Side-chain replacements in a nanobody against UPF0367 protein Pro_0144

A helical glutamine sits in the middle of this site on the bacterial UPF0367 protein Pro_0144, with acidic residues along the same helix and a hydrophobic patch between the helix and a neighbouring strand. Every structure and binding outcome here is computed rather than measured.

Target sequence: MYLIELALKLSPLPLSVQRKKLEDAKALYNQLKESLKKGDPRLLEISCEQVEDKKIAVLVSEVLAVQMYEKTAGAGGNRRPGFSFDE

Starting nanobody: QVQLVESGGGVVQPGRSLRLSCAASGFTFSNYYMGWYRQAPGKQRELVAYIKFSGSTTRYADSVKGRFTISRDNSKNTMYLQMNSLKPEDTAVYYCARYNAMTKGYNYWGQGTQVTVSS

Co-folded model of the target and the binder:
């Protein structure tokens, strides 16, 4: 499971969506980079694969950065190493 | 500014081959999944094949597996569909389509190229 996070210029809380496969996460990440570079489309509408009813809409001009990473490796629901906001 | 232009369609007899091309411009071709769709008269548009980034994944409709081969050449911004052993059921307009990873669907389409397979 892969997370794509959007950092916003004026908000400390990022927006995020998930993709199940690495290839699909890379496709989304690459297209987001292109949209940020071009400023187009002006409104980004993005769906999530893990939470079916989660959709985000954000002005491209308000996105500061985008990052992609694998959400979990070996940690499982029973144990989480280190400090985290997730749960 | 985004353009997808299909070519290579025509009228052929059953059992023959055709190769379709889709010339792409106005975007970074190598960053997009691409697909071929077709629409026969009176039917809904259906997926024929799609291809992820070069060297990654291809998928085919069951009706064309083993007969059709999708490929791409990122240096030429071109996608191809090699159609072998053509059948009358393959008669349709064939469309090149670009994948939108944000909405998880194909939302850019070319004008199409006609393929007619008849005796």
């Amino acid at each position: 499971m892969y997370l794509i996070e959007l950092a916003l210029k004026l908000s400390p809380l990022p927006l995020s969506v998930q993709r199940k496969k690495l290839e699909d996460a890379k496709a989304l990440y690459n297209q987001l980079k292109e949209s940020l570079k071009k400023g187009d489309p002006r409104l980004l509408e993005i769906s999530c694969e893990q939470v079916e009813d989660k959709k985000i809409a954000v002005l491209v001009s308000e996105v500061l950065a985008v990052q992609m990473y694998e959400k979990t490796a070996g940690a499982g629901g029973n144990r989480r190493p280190g400090f985290s906001f997730d749960e | 500014q985004v353009q997808l232009v299909e070519s290579g369609g025509g009228v052929v007899q059953p059992g023959r081959s055709l190769r379709l091309s889709c010339a792409a411009s106005g975007f970074t071709f190598s960053n997009y999944y691409m697909g071929w769709y077709r629409q026969a008269p009176g039917k809904q548009r259906e997926l024929v094949a799609y291809i992820k980034f070069s060297g990654s994944t291809t998928r085919y409709a069951d009706s064309v597996k083993g007969r059709f081969t999708i490929s791409r050449d990122n240096s030429k911004n071109t996608m191809y569909l090699q159609m072998n052993s053509l059948k009358p059921e393959d008669t349709a307009v064939y469309y090149c389509a670009r994948y939108n990873a944000m909405t998880k669907g194909y939302n850019y389409w070319g004008q199409g190229t006609q393929v007619t397979v008849s005796s």

Numbering runs sequentially along each chain, without an antibody scheme. That glutamine is target Q31, which the starting nanobody reaches with both CDR1 and CDR3. Each mutant is built on the current lead, the best design so far, and judged against it.

1. The first mutant is F53L/K104Q. In CDR2, F53 rests on target A27; in CDR3, K104 lies against target R19 and forms a salt bridge with target E49. Should the pair be adopted, the target is predicted to be held more tightly, so this becomes the current lead. L53 keeps the A27 contact and adds a backbone hydrogen bond to target E23, while Q104 trades the salt bridge for a hydrogen bond to target S47. A neutral amide may sit more comfortably beside the arginine, though either replacement could be responsible.

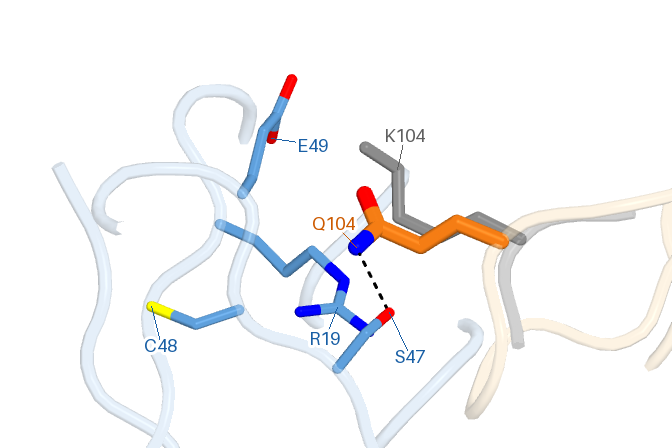
K104Q beside target R19, S47 and E49, with the old side chain gray, the new one orange and target residues blue. In every panel, a dashed line is a polar contact in that particular model; the text goes by what most predictions agree on, which may be fewer bonds.

2. K52Q/M102E changes a CDR2 lysine paired with target D24 and a CDR3 methionine nestled among target L28, Q31, L32, L44 and I46. This variant is predicted to be a far weaker binder than the current lead. No reliable complex emerges. Burying a carboxylate among hydrophobic side chains is probably costly, and removing the salt bridge may add to that.

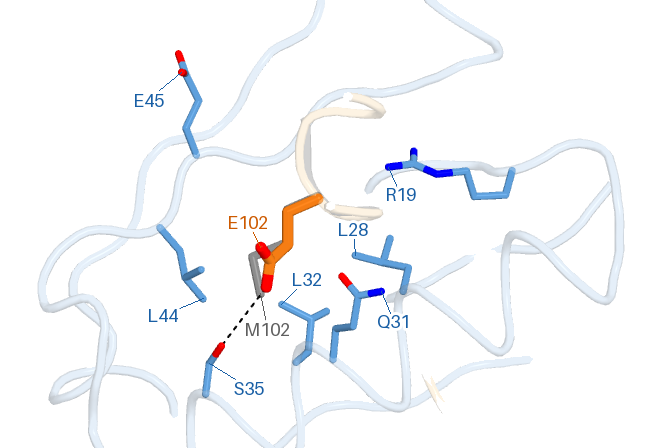
M102E among target L28, Q31, L32 and L44.

3. M102F/Q104G alters the same methionine along with the glutamine bonded to target S47. The pair renders the binder much less potent in the prediction. F102 retains the methionine's contacts, but G104 only grazes S47, and binder T103 leaves target E45. The missing glutamine side chain may explain the drop, or a rigid ring may fit the patch poorly despite touching the same residues.

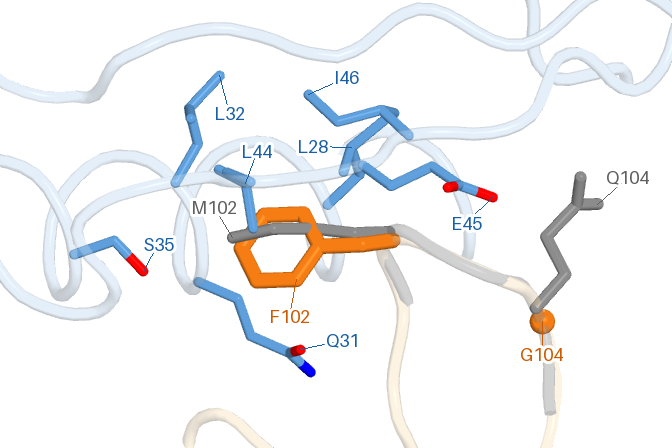
M102F/Q104G with target L28, L32, L44, E45 and I46.

4. In Y33F/K52N, both original residues lie on target E23 and engage target D24, the CDR1 tyrosine by hydrogen bonding and the lysine by charge. With these replacements, the modelled binder holds the target less firmly. F33 still touches both acids and N52 hydrogen-bonds to E23, but neither makes a polar bond to D24. Giving up both links to that aspartate at once is a plausible cost.

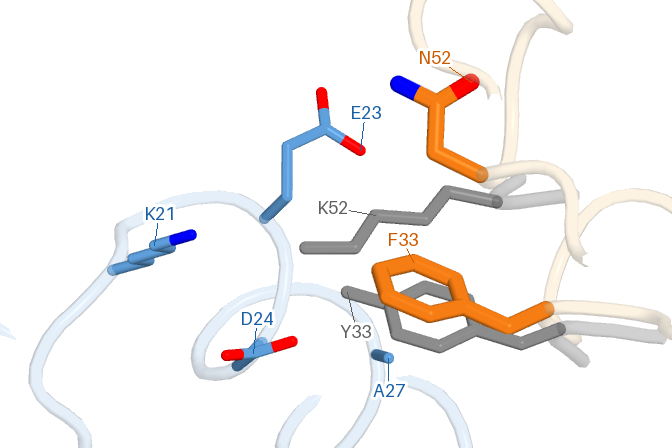
Y33F/K52N near target E23, D24 and A27.

5. R59H/N100W involves R59 in CDR2, which has no stable contact in the current lead, and N100 in CDR3, which just brushes target Q31. Should these be adopted, the target is expected to be held far more weakly. The binder cannot be placed with confidence, and such sparse original contacts do not explain why. Tryptophan might crowd the helix or distort CDR3.

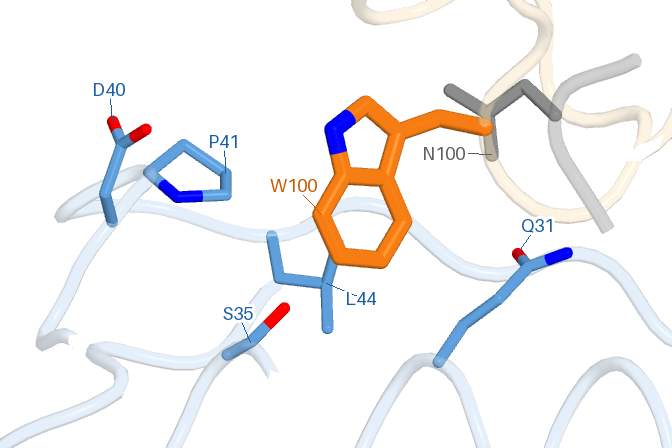
N100W near target Q31, S35 and L44.

6. G26D/L53F changes a CDR1 glycine that skims target K38 and restores phenylalanine where leucine meets target E23 and A27. The variant is computed to bind about as well as the current lead, which stays. D26 remains marginal, and F53 rests on E23 and A27. Position 53 seems to accept either hydrophobe, which hints that K104Q mattered more in mutant 1.

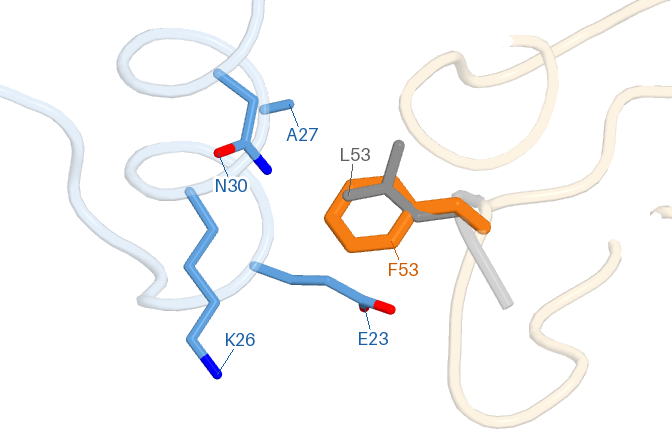
L53F beside target E23, K26 and A27.

7. N31S/Y32L changes two CDR1 neighbours. N31 touches target N30 and has a backbone hydrogen bond to target Q31, while Y32 covers target Q31 and E34 and hydrogen-bonds to the latter. The replacements are predicted to render the binder less potent. The serine keeps only N30, the leucine keeps only Q31, and binder T28 loses its backbone bond to E34. The smaller side chains probably loosen CDR1 from this end of the helix.

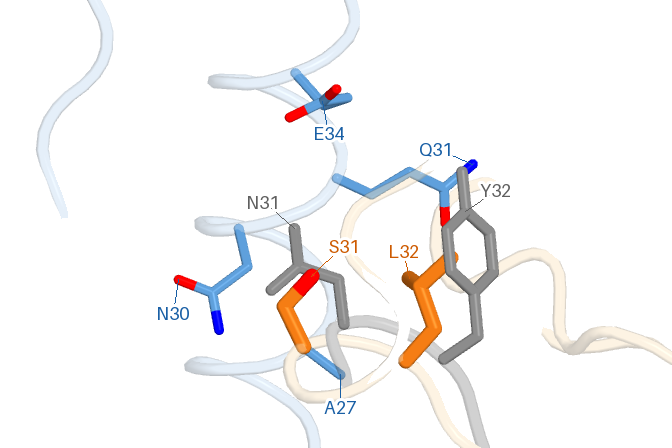
N31S/Y32L along target N30, Q31 and E34.

8. K52Y/A101P replaces the lysine paired with target D24 and a CDR3 alanine that sits on target A27 and L28, with backbone hydrogen bonds to target R19 and Q31. With this pair, the modelled grip is far weaker. Y52 makes only a glancing contact with target E34, P101 loses L28 and the Q31 bond, and binder T28 and N31 shed contacts too. That spread suggests a shifted binder, perhaps because proline lacks a backbone NH or because the salt bridge is gone.

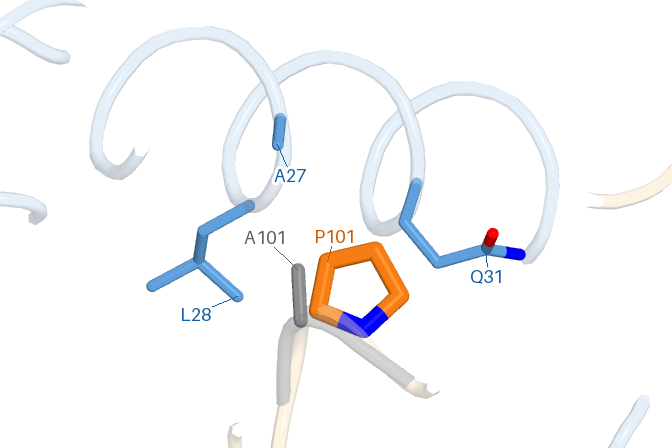
A101P against target A27, L28 and Q31.

9. G26E/F27M lies at the start of CDR1, where both residues skirt target K38 and F27 also grazes target E34. Should it be adopted, the target is expected to be held about equally tightly, and the current lead is retained. E26 scarcely reaches K38 and M27 makes no lasting contact, so these positions appear peripheral.

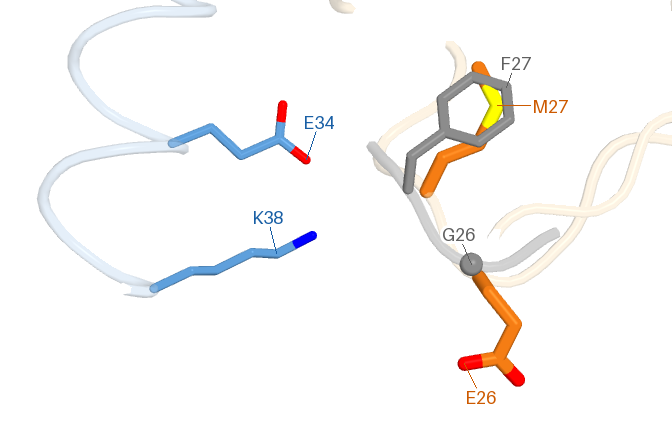
G26E/F27M near target E34 and K38.

10. Y33F/Y106W removes the hydroxyl from a tyrosine hydrogen-bonded to target E23 and D24, and enlarges a CDR3 residue with no consistent target contact. This variant is a stronger predicted binder and becomes the current lead. F33 lies on target E23, D24 and A27, while W106 stays off the target. Binder T103 gains a backbone hydrogen bond to target S47, although T28 loses its bonds to target E34. Tryptophan may help indirectly by shaping CDR3. The hydroxyl looks dispensable with K52 present, which points toward K52N, or the combined loss, as the trouble in mutant 4.

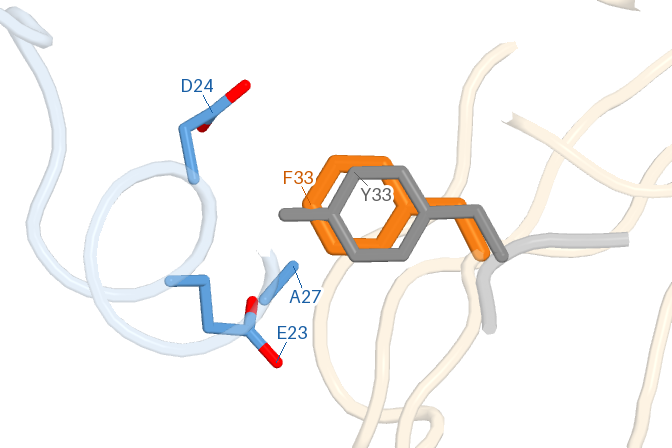
Y33F beside target E23, D24 and A27.

11. M102L/Q104Y exchanges the methionine in the hydrophobic patch and the glutamine lying between target R19 and E49. It renders the binder far less potent in the calculation, leaving no trustworthy arrangement to inspect. Branched leucine may not fit where flexible methionine does, or tyrosine may be too bulky beside the strand.

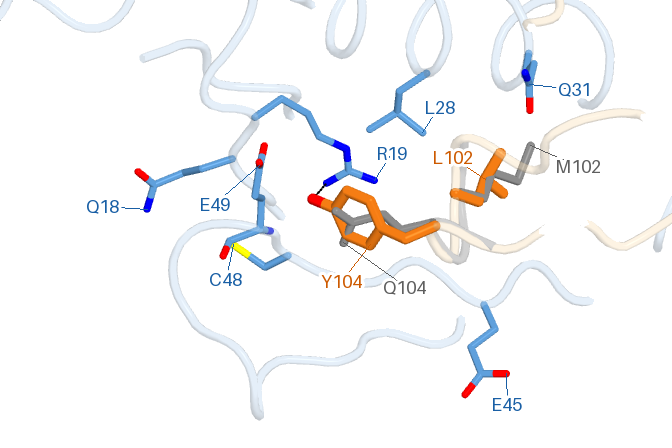
M102L/Q104Y with target R19, L28, Q31 and E49.

12. S54D/Q104G changes a CDR2 serine with a backbone hydrogen bond to target E23 and the glutamine bonded to target S47. With both in place, the binder is predicted to hold the target much less firmly. D54 brings a negative charge close to E23, and G104 gives up target R19 and E49, hardly reaching S47. Repulsion and lost packing probably both count; glycine here also accompanies the large drop in mutant 3.

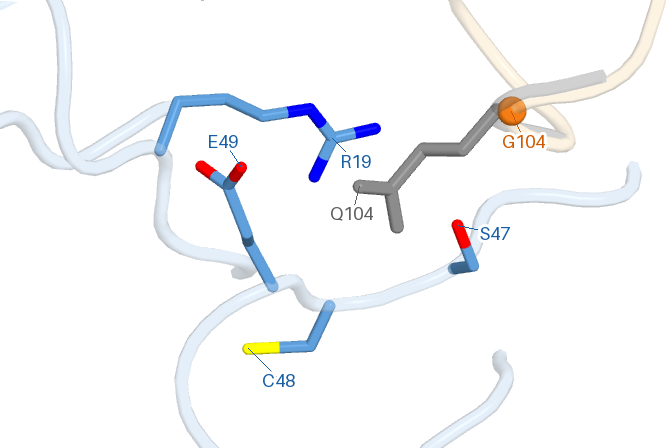
Q104G beside target R19, S47 and E49.

13. Y32Q/A101F replaces the tyrosine over target Q31 and E34 and the alanine against target A27 and L28. Should it be adopted, the target is expected to be held far more weakly. No dependable binding geometry results. Since the alanine sits so close to the helix, a phenyl ring likely has no room, though losing the tyrosine may contribute.

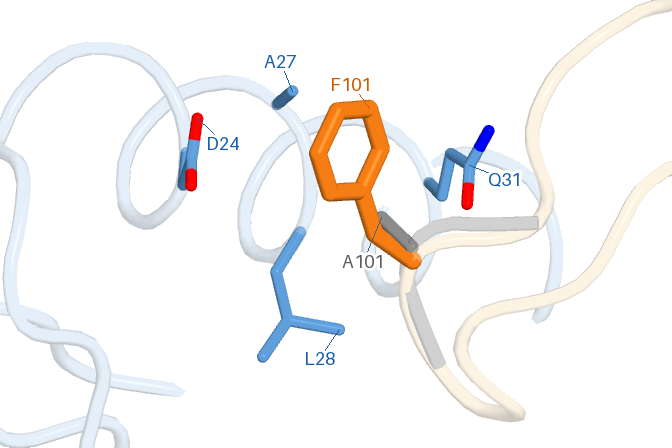
A101F against target A27, L28 and Q31.

14. Y32Q/M102Q combines that same tyrosine replacement with an amide in place of the methionine that contacts target L28, Q31, L32, L44 and I46. The variant is computed to be a much weaker binder than the current lead. Binder Q32 hydrogen-bonds to target Q31 but loses target E34. Q102 keeps the backbone bonds and reaches target S35, yet no longer packs against Q31 or L44. The new hydrogen bonds apparently cannot repay the lost packing and a polar group in a greasy patch.

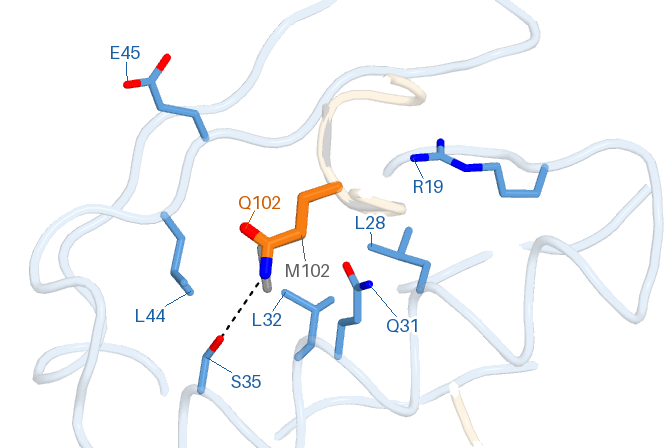
M102Q among target L28, L32, S35 and L44.

15. N31I/G105K changes the asparagine on target N30 and a CDR3 glycine without a settled contact. The pair renders the binder more potent in the prediction and is carried forward as the current lead. I31 spreads across target N30, Q31 and E34 while preserving the backbone bond to Q31. Binder T28 regains a hydrogen bond to E34 as Y32 lets go of it. Broader packing by isoleucine is the likelier explanation, but K105, though it makes no stable contact, could act through loop shape or charge.

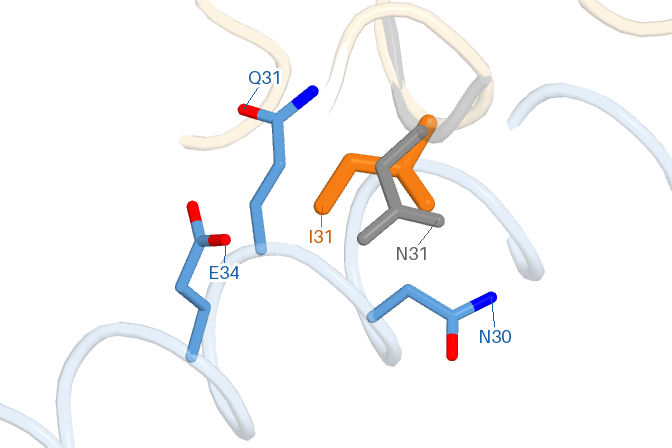
N31I along target N30, Q31 and E34.

16. F33W/Q104H enlarges the ring on target E23, D24 and A27 and replaces the glutamine bonded to target S47. With these, the modelled binder holds the target far less firmly. W33 loses D24, and H104 bonds to target R19 instead of S47. Binder K52 switches its salt bridge from D24 to E23, and I31 comes away from target Q31. The larger ring may displace the neighbouring loops, while histidine seems a poor substitute for the amide.

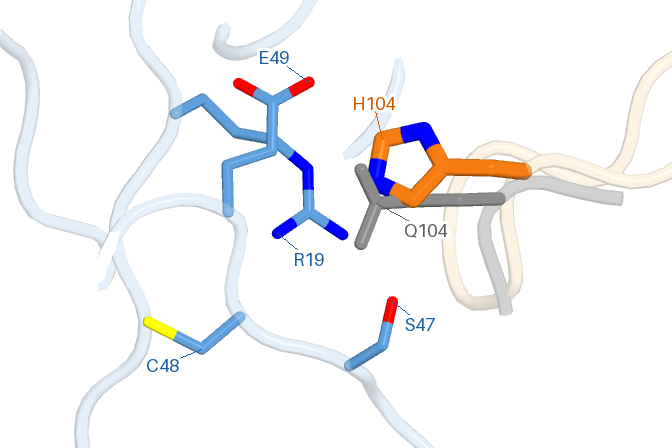
Q104H beside target R19, S47 and E49.

The best design overall is mutant 15, carrying N31I/Y33F/F53L/K104Q/G105K/Y106W. It is predicted to bind far better than the start, with a confidently modelled interface.

Final sequence: QVQLVESGGGVVQPGRSLRLSCAASGFTFSIYFMGWYRQAPGKQRELVAYIKLSGSTTRYADSVKGRFTISRDNSKNTMYLQMNSLKPEDTAVYYCARYNAMTQKWNYWGQGTQVTVSS

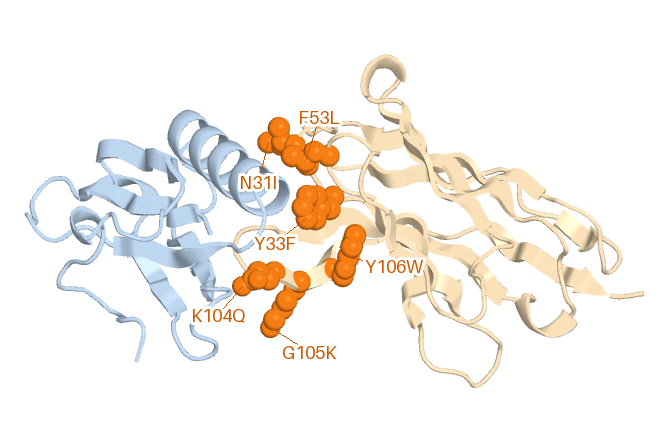
The final complex, with the target pale blue, the binder pale orange and side chains that differ from the start as orange spheres.

The predictions favor a CDR3 that fits closely between helix and strand. That means a small alanine at 101 against target A27 and L28, methionine at 102 among target L28, L32, L44 and I46, backbone hydrogen bonds from 102 and 103 to target S47, and a neutral glutamine at 104 bonding to that same serine. Along the helix, they favor isoleucine at binder position 31, tyrosine at 32, a single aromatic ring at 33, lysine at 52 facing target D24, and leucine or phenylalanine at 53. Binder positions 26 and 27 look permissive, while K105 and W106 accompany gains without steady contact.

Because the replacements come in pairs, the warnings are inferences. The predictions argue against extra bulk at binder positions 33, 100 and 101, proline at 101, polar, branched or aromatic substitutes at 102, glycine or rings at 104, loss of the positive charge at 52, and an acid at 54 beside target E23.